The target was a DUF2642 domain-containing protein from Paenibacillus, and the sequence used may be just one domain of it. The site lay mostly across its beta strands, with a loop and part of a helix also involved.

Target sequence: MNQPYAVQPQPIFEVQPFVVQALQSLLGQTLVLETPRGSVSGALKDVKPDHVVVHGTDGNLYFVAVCHIIWIMPVK

The binder was an antibody Fv, which began as these VH and VL chains: VH: EVQLVQSGAEVKKPGASVKVSCKASGYTFTDYMMHWVRQAPGQGLEWIGYIVPEYDFTTYARKFQGRVTMTADTSTSTVYMELSSLRSEDTAVYYCARSDLFPPRGFEYWGQGTLVTVSS VL: DVQVTQSPSSLSASVGDRVTITCRSSQSIDADNGDITLSWYLHKPGKAPQLLIYEISNRASGVPDRFSGSGSGTDFTLTISSLQPEDFATYYCQQESGSSSTFGQGTKVEIK

Structure prediction before any mutation:
Amino acid sequence: MNQPYAVQPQPIFEVQPFVVQALQSLLGQTLVLETPRGSVSGALKDVKPDHVVVHGTDGNLYFVAVCHIIWIMPVK
Amino acid sequence: EVQLVQSGAEVKKPGASVKVSCKASGYTFTDYMMHWVRQAPGQGLEWIGYIVPEYDFTTYARKFQGRVTMTADTSTSTVYMELSSLRSEDTAVYYCARSDLFPPRGFEYWGQGTLVTVSS
Amino acid sequence: DVQVTQSPSSLSASVGDRVTITCRSSQSIDADNGDITLSWYLHKPGKAPQLLIYEISNRASGVPDRFSGSGSGTDFTLTISSLQPEDFATYYCQQESGSSSTFGQGTKVEIK
């Protein structure tokens, strides 16, 4: 069961500076992100405060909310 | 204010191509993505695909893959959709529509529509 | 690809009636699942579609509060609490994901 992503009465996204900082250091590199919906593998294209953009190995563009990232695995 | 202004109506013969433009204004062009949607006479809305100018990325509905190409010109804030190998079934009003990159919040802004008529 | 199916295909109602339109998705859609979402549109002949509801239940800017969206899982509903003369239109549900979008076949609402 996915953890609730609250839109209205729940807290706004809390910035997770260590996670965001780690992702920023990986810009342009290939990584795997684990989410409650499964893994996303691909090149890290952009890092925003609330989400990241990954060009997946499957050819799709993924917008992954930072609060849905369980763990990050750099490929190398 | 956000405006999406499309090119004018086109009449084409089967087998030809058509290129419809959508000029955006009133917002930062590269912060958003652009969809194309059509409606054939007596039919519902049909999604064709989108382009994300910031990342030079496109995706197309399976039905249109191989026949549609979307491009963007950031210097003129204009998106183009080209549909090739036209058939009479492609007669429709074609709309461009803007959406947020993330999170998805539906298509709030639409162009006025461009009628493309394909007849022999 | 996620498919959505609307019912009914058309209906007739009087001004002041409560109208409900349903949309069924081939995949589960959850407000907490950012991969897939559902929206509702109003479309009148000669005009561009108008967004009514996004993310299942949020009204778009300028949309009257007689319009509401609800649902979870695979079943979703647009409700017009008191039908007005200007609400004569065709209504569409739409799912969207990062890789695709699909509209329902539409529901034509005719005012008696």

Numbering runs sequentially along each chain, without a standard antibody scheme. All structures and binding changes came from a computational model judging predicted interfaces, and none was measured. Each candidate was made from, and compared with, the best design so far, called the baseline. At first this was the starting Fv, which the model could not place on the target with confidence.

## Candidate 1: VH F102Q

Swapping VH Phe102 in CDR-H3 for glutamine decreased predicted affinity. Neither version had a reliable bound position, so there were no contacts to compare. Trading an aromatic ring for a polar amide may have removed useful hydrophobic surface.

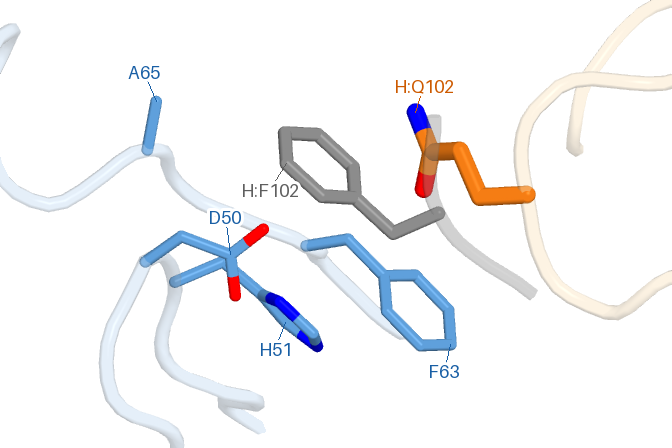
VH F102Q is shown with the old side chain in gray, the new one in orange, and target Asp50, His51, Phe63 and Ala65 in blue. In every panel, a dashed line is a polar contact in that particular model; a bond that most other predictions lack is treated as absent in the text.

## Candidate 2: VH L101Y

Next door in CDR-H3, VH Leu101 became tyrosine, and predicted affinity decreased. The binding arrangement was uncertain before and after. Tyrosine is bulkier and more polar than leucine, but no contact showed whether either property was responsible.

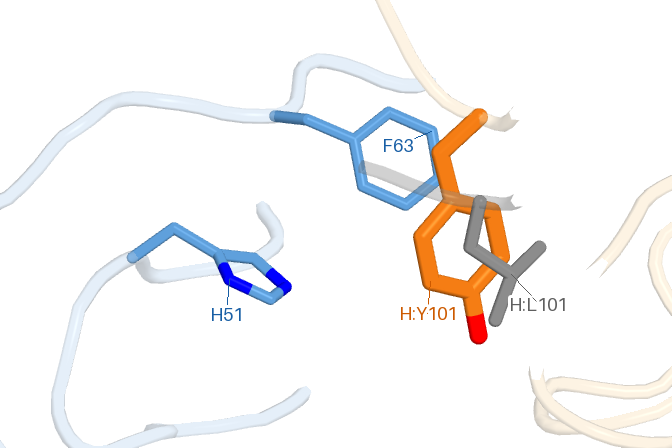
VH L101Y appears with target His51 and Phe63.

## Candidate 3: VL D32Y

Tyrosine in place of VL Asp32, in CDR-L1, left predicted affinity about the same. The aspartate had no dependable placement, and the new ring only grazed target His68. So slight a contact apparently added little, and the baseline stayed as it was.

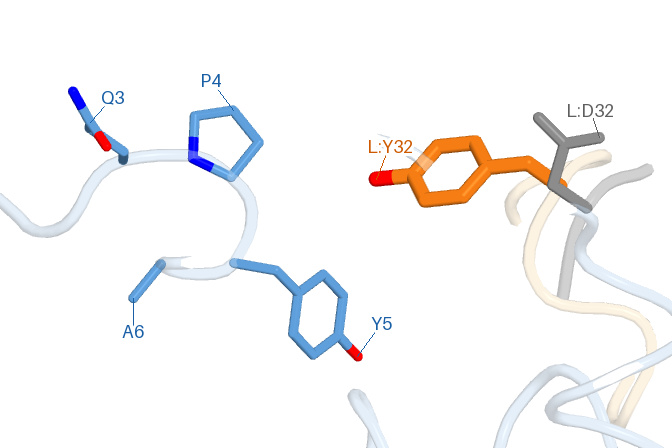
VL D32Y is drawn with target Gln3, Pro4, Tyr5 and Ala6.

## Candidate 4: VL D35E

When VL Asp35 in CDR-L1 was lengthened to glutamate, predicted affinity held level. The substitution kept the negative charge and extended its reach. The aspartate's partners could not be assigned, and the glutamate found no consistent one on the target.

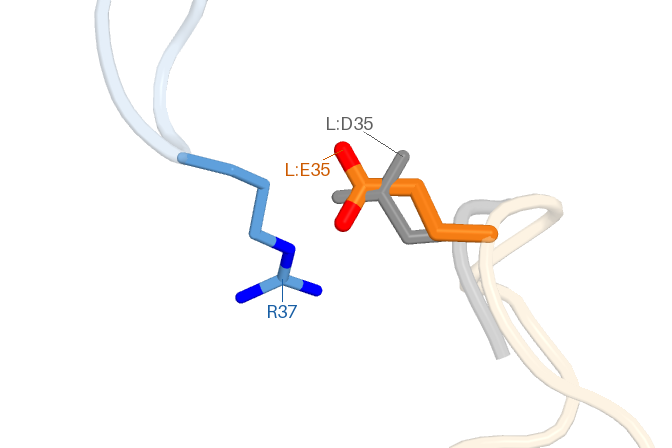
VL D35E is shown alongside target Arg37.

## Candidate 5: VH V52Y

In CDR-H2, replacing VH Val52 with tyrosine brought a decrease in predicted affinity. A large ring may have been harder to accommodate than the compact valine. With neither design confidently docked, however, crowding remained only a guess.

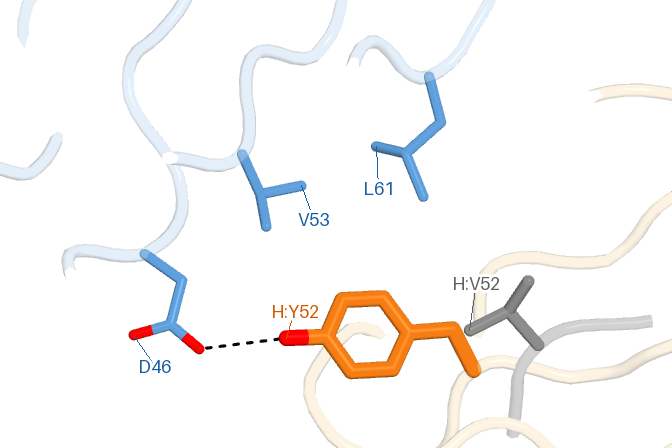
The view of VH V52Y includes target Asp46, Val53 and Leu61.

## Candidate 6: VL D35N

VL Asp35 was changed to asparagine, with no appreciable effect on predicted affinity. This removed the charge while keeping roughly the same shape. Like glutamate, asparagine made no lasting target contact, suggesting that charge here mattered little in the still unsettled starting Fv.

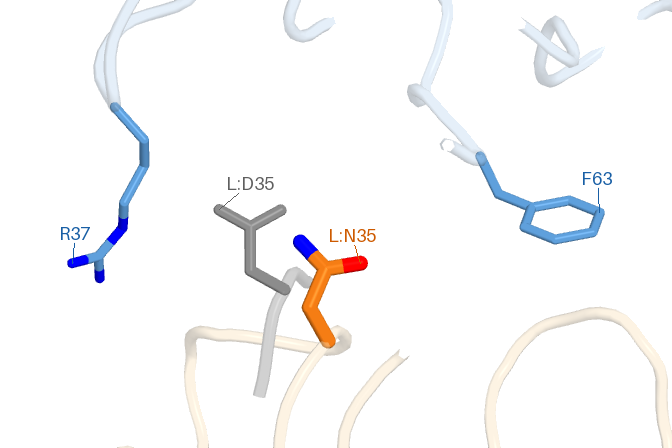
VL D35N appears with target Arg37 and Phe63.

## Candidate 7: VL S97N

Asparagine replaced VL Ser97 in CDR-L3, and predicted affinity was essentially unchanged. Both are small polar residues. Neither gave a trustworthy bound structure, so contacts offered no explanation.

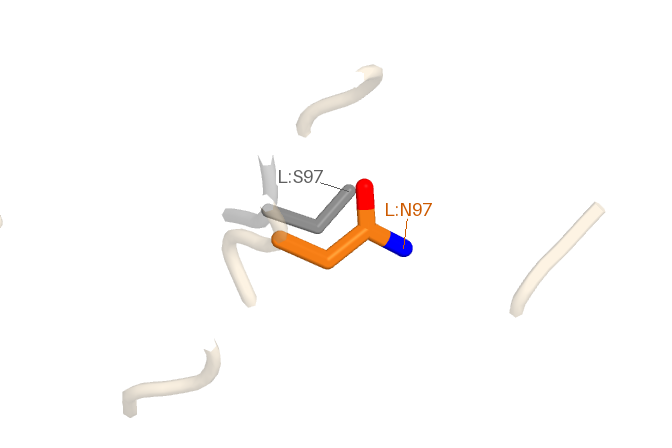
VL S97N is shown with no target residue near enough to draw.

## Candidate 8: VL G34R

Putting arginine at VL Gly34 in CDR-L1 made little difference to predicted affinity. Where the glycine's position had been uncertain, the arginine brushed target Asp50. The charges were complementary, but the encounter fell short of a salt bridge.

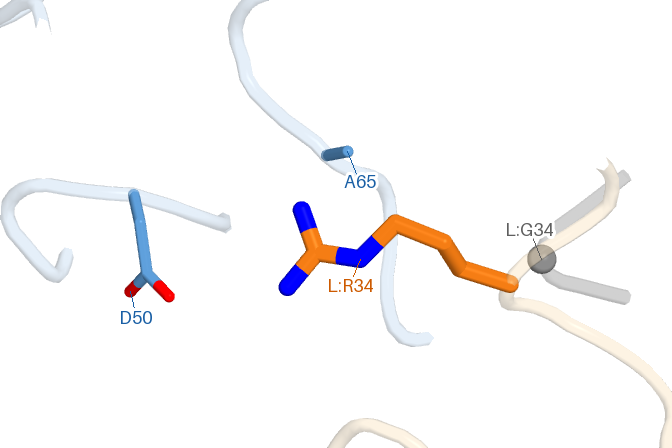
VL G34R is drawn with target Asp50 and Ala65.

## Candidate 9: VL N33D

With VL Asn33 in CDR-L1 turned into aspartate, predicted affinity stayed about level. The asparagine had no reliable contacts, whereas the aspartate rested against target Arg37 and formed a salt bridge with it. Charged groups must give up favorable interactions with water to pair, which may have offset the gain. The starting Fv remained the baseline.

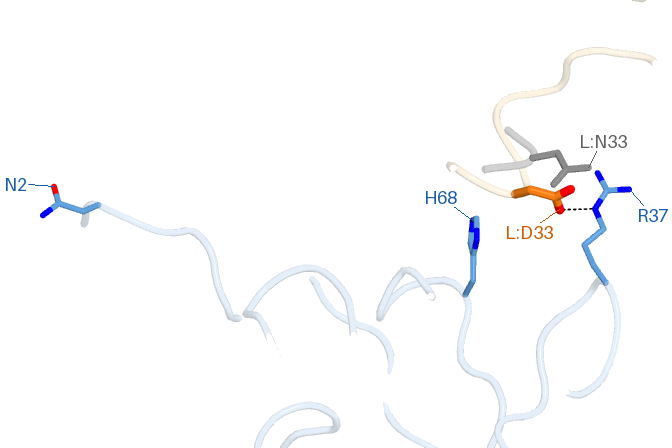
VL N33D is pictured with target Asn2, Arg37 and His68.

## Candidate 10: VL N33W

Tryptophan at the same position, VL Asn33, increased predicted affinity. In place of an asparagine with no settled location, a broad indole ring lay against Pro36 and Arg37 in a target loop and His68 in a target helix.

Tryptophan suits such neighbors, because its flat face can cover a proline ring, the long arginine side chain or a histidine. Since aspartate had reached Arg37 without benefit, the wider packing was the likelier source of the gain. VL N33W was carried forward in the new baseline.

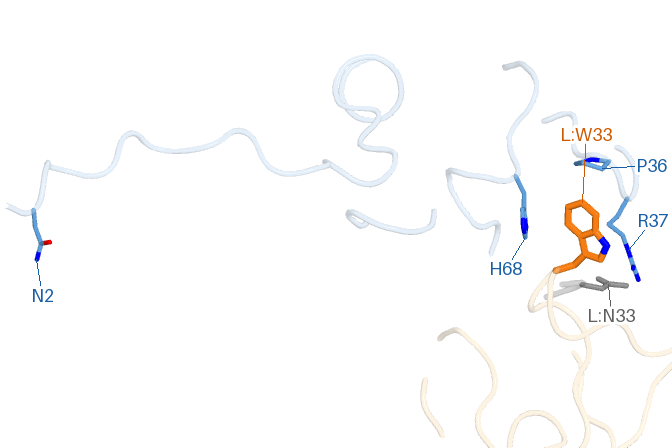
VL N33W is shown with target Asn2, Pro36, Arg37 and His68.

## Candidate 11: VH Y55W

Enlarging VH Tyr55 in CDR-H2 to tryptophan decreased predicted affinity. In the baseline, the tyrosine hydrogen-bonded to target Asp46 and packed against both Asp46 and Val53. With tryptophan, the model no longer found a convincing bound arrangement. The larger ring lacked the hydroxyl and probably could not reproduce the tyrosine's fit.

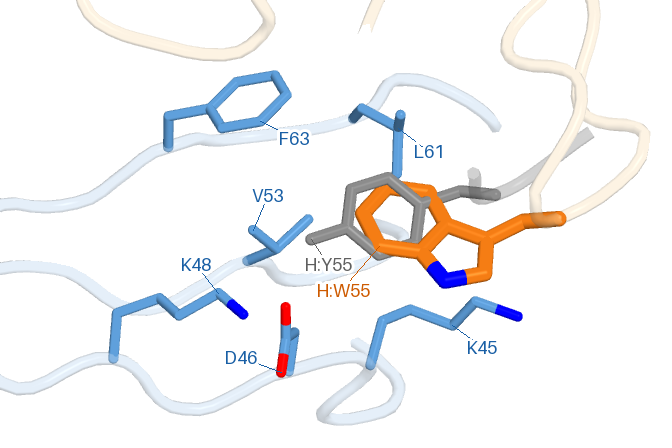
VH Y55W appears among target residues including Asp46, Lys48, Val53 and Leu61.

## Candidate 12: VH F102L

Leucine was substituted for VH Phe102, and predicted affinity decreased. The phenylalanine had nestled against His51, Phe63 and Ala65 on the target's strands, while the leucine variant could not be placed reliably. Glutamine had also been unfavorable here, in the starting Fv. Together, the two results suggested that this patch called for a flat aromatic ring, and that hydrophobicity alone was not enough.

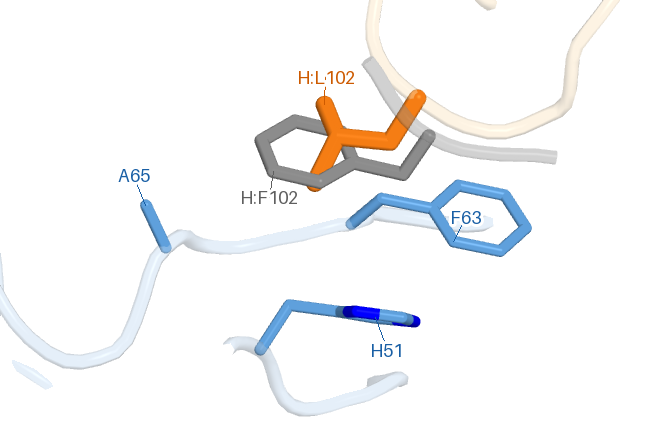
VH F102L is drawn with target His51, Phe63 and Ala65.

## Candidate 13: VH Y55F

Removing the hydroxyl from VH Tyr55, by changing it to phenylalanine, led to a decrease in predicted affinity. The ring still lay against target Asp46 and Val53 and now also met Lys45, but the hydrogen bond to Asp46 was gone. Neighboring VH Glu54 lost its salt bridge to target Lys48 as well. Ring packing apparently could not make up for the missing polar interactions.

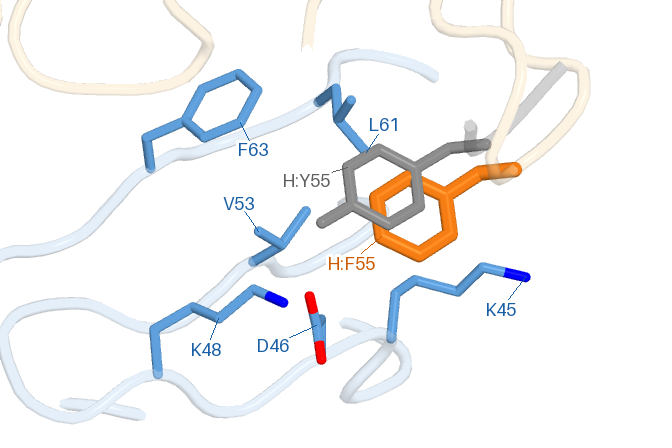
The close-up of VH Y55F includes target Lys45, Asp46, Lys48 and Val53.

## Candidate 14: VH Y55H

Histidine in place of VH Tyr55 decreased predicted affinity sharply. The tyrosine's hold on target Asp46 and Val53 gave way to an uncertain binding arrangement. Histidine can donate a hydrogen bond, but its smaller ring has a shorter reach and less hydrophobic surface. All three replacements pointed to a need for tyrosine's particular combination of a six-membered ring and a hydroxyl at its tip.

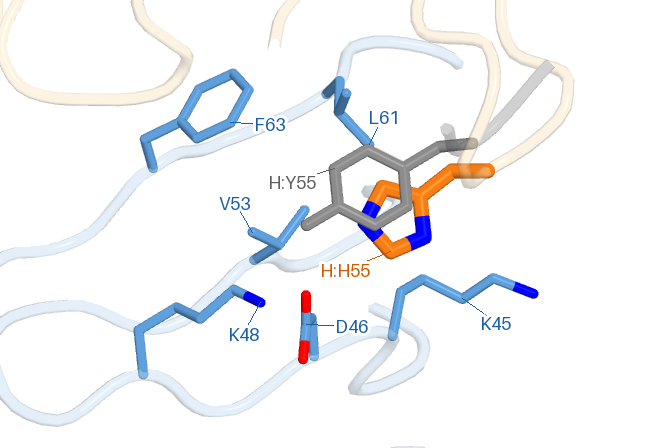
VH Y55H is shown with target residues including Asp46, Val53, Leu61 and Phe63.

## Candidate 15: VL G98Y

In CDR-L3, VL Gly98 became tyrosine, and predicted affinity increased. Glycine had made only a glancing contact with target Leu61, whereas the tyrosine packed against target Phe63. Elsewhere, the salt bridge between VH Glu54 and target Lys48 was lost, so the added packing seemed to outweigh that cost. VL G98Y joined VL N33W in the baseline.

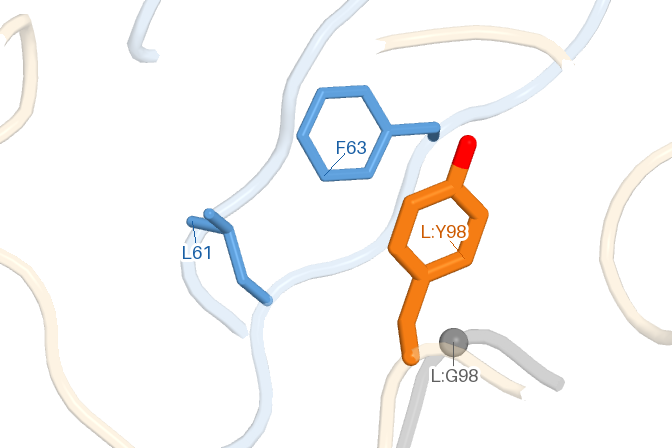
VL G98Y appears with target Leu61 and Phe63.

## Candidate 16: VL D32N

Neutralizing VL Asp32 to asparagine left predicted affinity much as it was. Old and new side chains both just skimmed target His68, as tyrosine had earlier. The position appeared to lie on the rim of the interface, and the aspartate was kept.

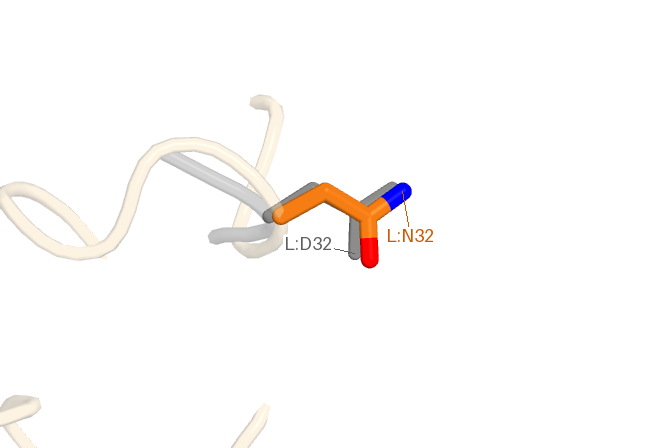
VL D32N is pictured without target residues, as none was close enough to draw.

## Candidate 17: VL S99T

Threonine at VL Ser99 in CDR-L3 produced no clear change in predicted affinity. The serine had no persistent target contact, while threonine, larger by a methyl group, leaned on target Asn60. That extra contact was presumably too small to matter, and the substitution was not retained.

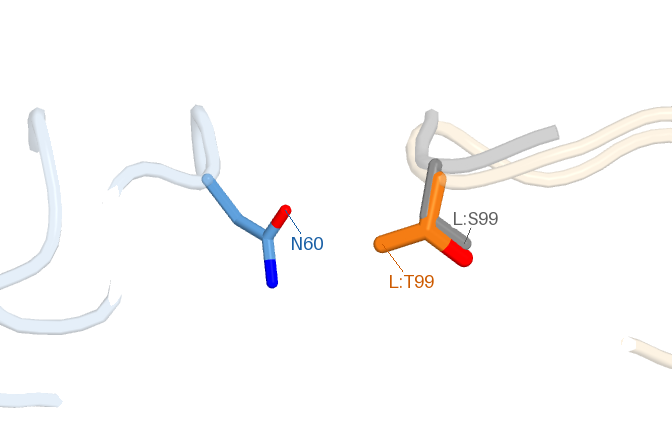
VL S99T is shown beside target Asn60.

## Candidate 18: VL Y98V

Exchanging the recently introduced VL Tyr98 for valine increased predicted affinity. The tyrosine's contact with target Phe63 was replaced by packing against target Asn60 and Tyr62, and VH Glu54 regained its salt bridge to target Lys48.

Both side chains offered packing surface that glycine lacked. The compact, branched valine may have supplied it while letting VH sit more favorably, although the new packing and the restored salt bridge could not be credited separately. Valine was carried forward.

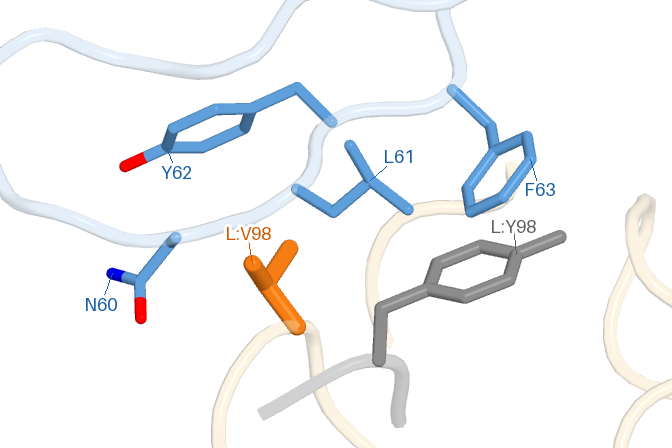
VL Y98V is drawn with target Asn60, Leu61, Tyr62 and Phe63.

## The resulting design

The best design overall differed from the start by VL N33W and VL G98V: VH: EVQLVQSGAEVKKPGASVKVSCKASGYTFTDYMMHWVRQAPGQGLEWIGYIVPEYDFTTYARKFQGRVTMTADTSTSTVYMELSSLRSEDTAVYYCARSDLFPPRGFEYWGQGTLVTVSS VL: DVQVTQSPSSLSASVGDRVTITCRSSQSIDADWGDITLSWYLHKPGKAPQLLIYEISNRASGVPDRFSGSGSGTDFTLTISSLQPEDFATYYCQQESVSSSTFGQGTKVEIK

Its predicted affinity was far higher than that of the starting Fv, and its interface was modelled with moderate confidence.

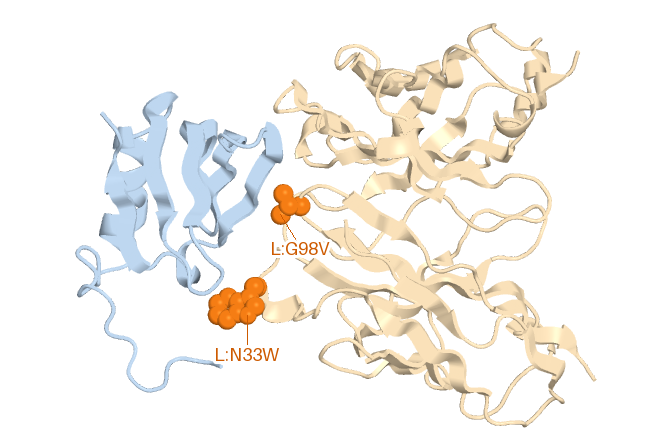
The whole complex is shown with the target in pale blue, the binder in pale orange, and the side chains that differ from the start as orange spheres.

## What this target wanted

The predictions favored aromatic and nonpolar side chains spread over the target's strands, supported by well-placed polar groups. In VH, the clearest preferences were tyrosine at 55, which hydrogen-bonded to target Asp46 while covering Val53 and Leu61, and phenylalanine at 102, against target His51, Phe63 and Ala65. VH Leu101 lay on target Phe63 and VH Val52 on target Leu61. VH Met33 also met target Phe63, and VH Phe57 spanned target His55, Gly59, Asn60 and Leu61, though neither was varied.

In VL, the predictions favored a broad tryptophan at 33, against target Pro36, Arg37 and His68, and a compact valine at 98, against target Asn60 and Tyr62. Salt bridges linked VL Asp35 to target Arg37 and VH Glu54 to target Lys48. Their individual value was not established, and VH Glu54 also sat near the like-charged target Asp46.

The changes to avoid, by these predictions, were replacing VH Tyr55 even with another aromatic residue, taking the ring away from VH Phe102, and enlarging VH Val52 or Leu101 to tyrosine, at least in the starting Fv. Adjusting charge along CDR-L1 made little difference. The predicted gains came from side chains that added packing and suited the shape of the patch they faced.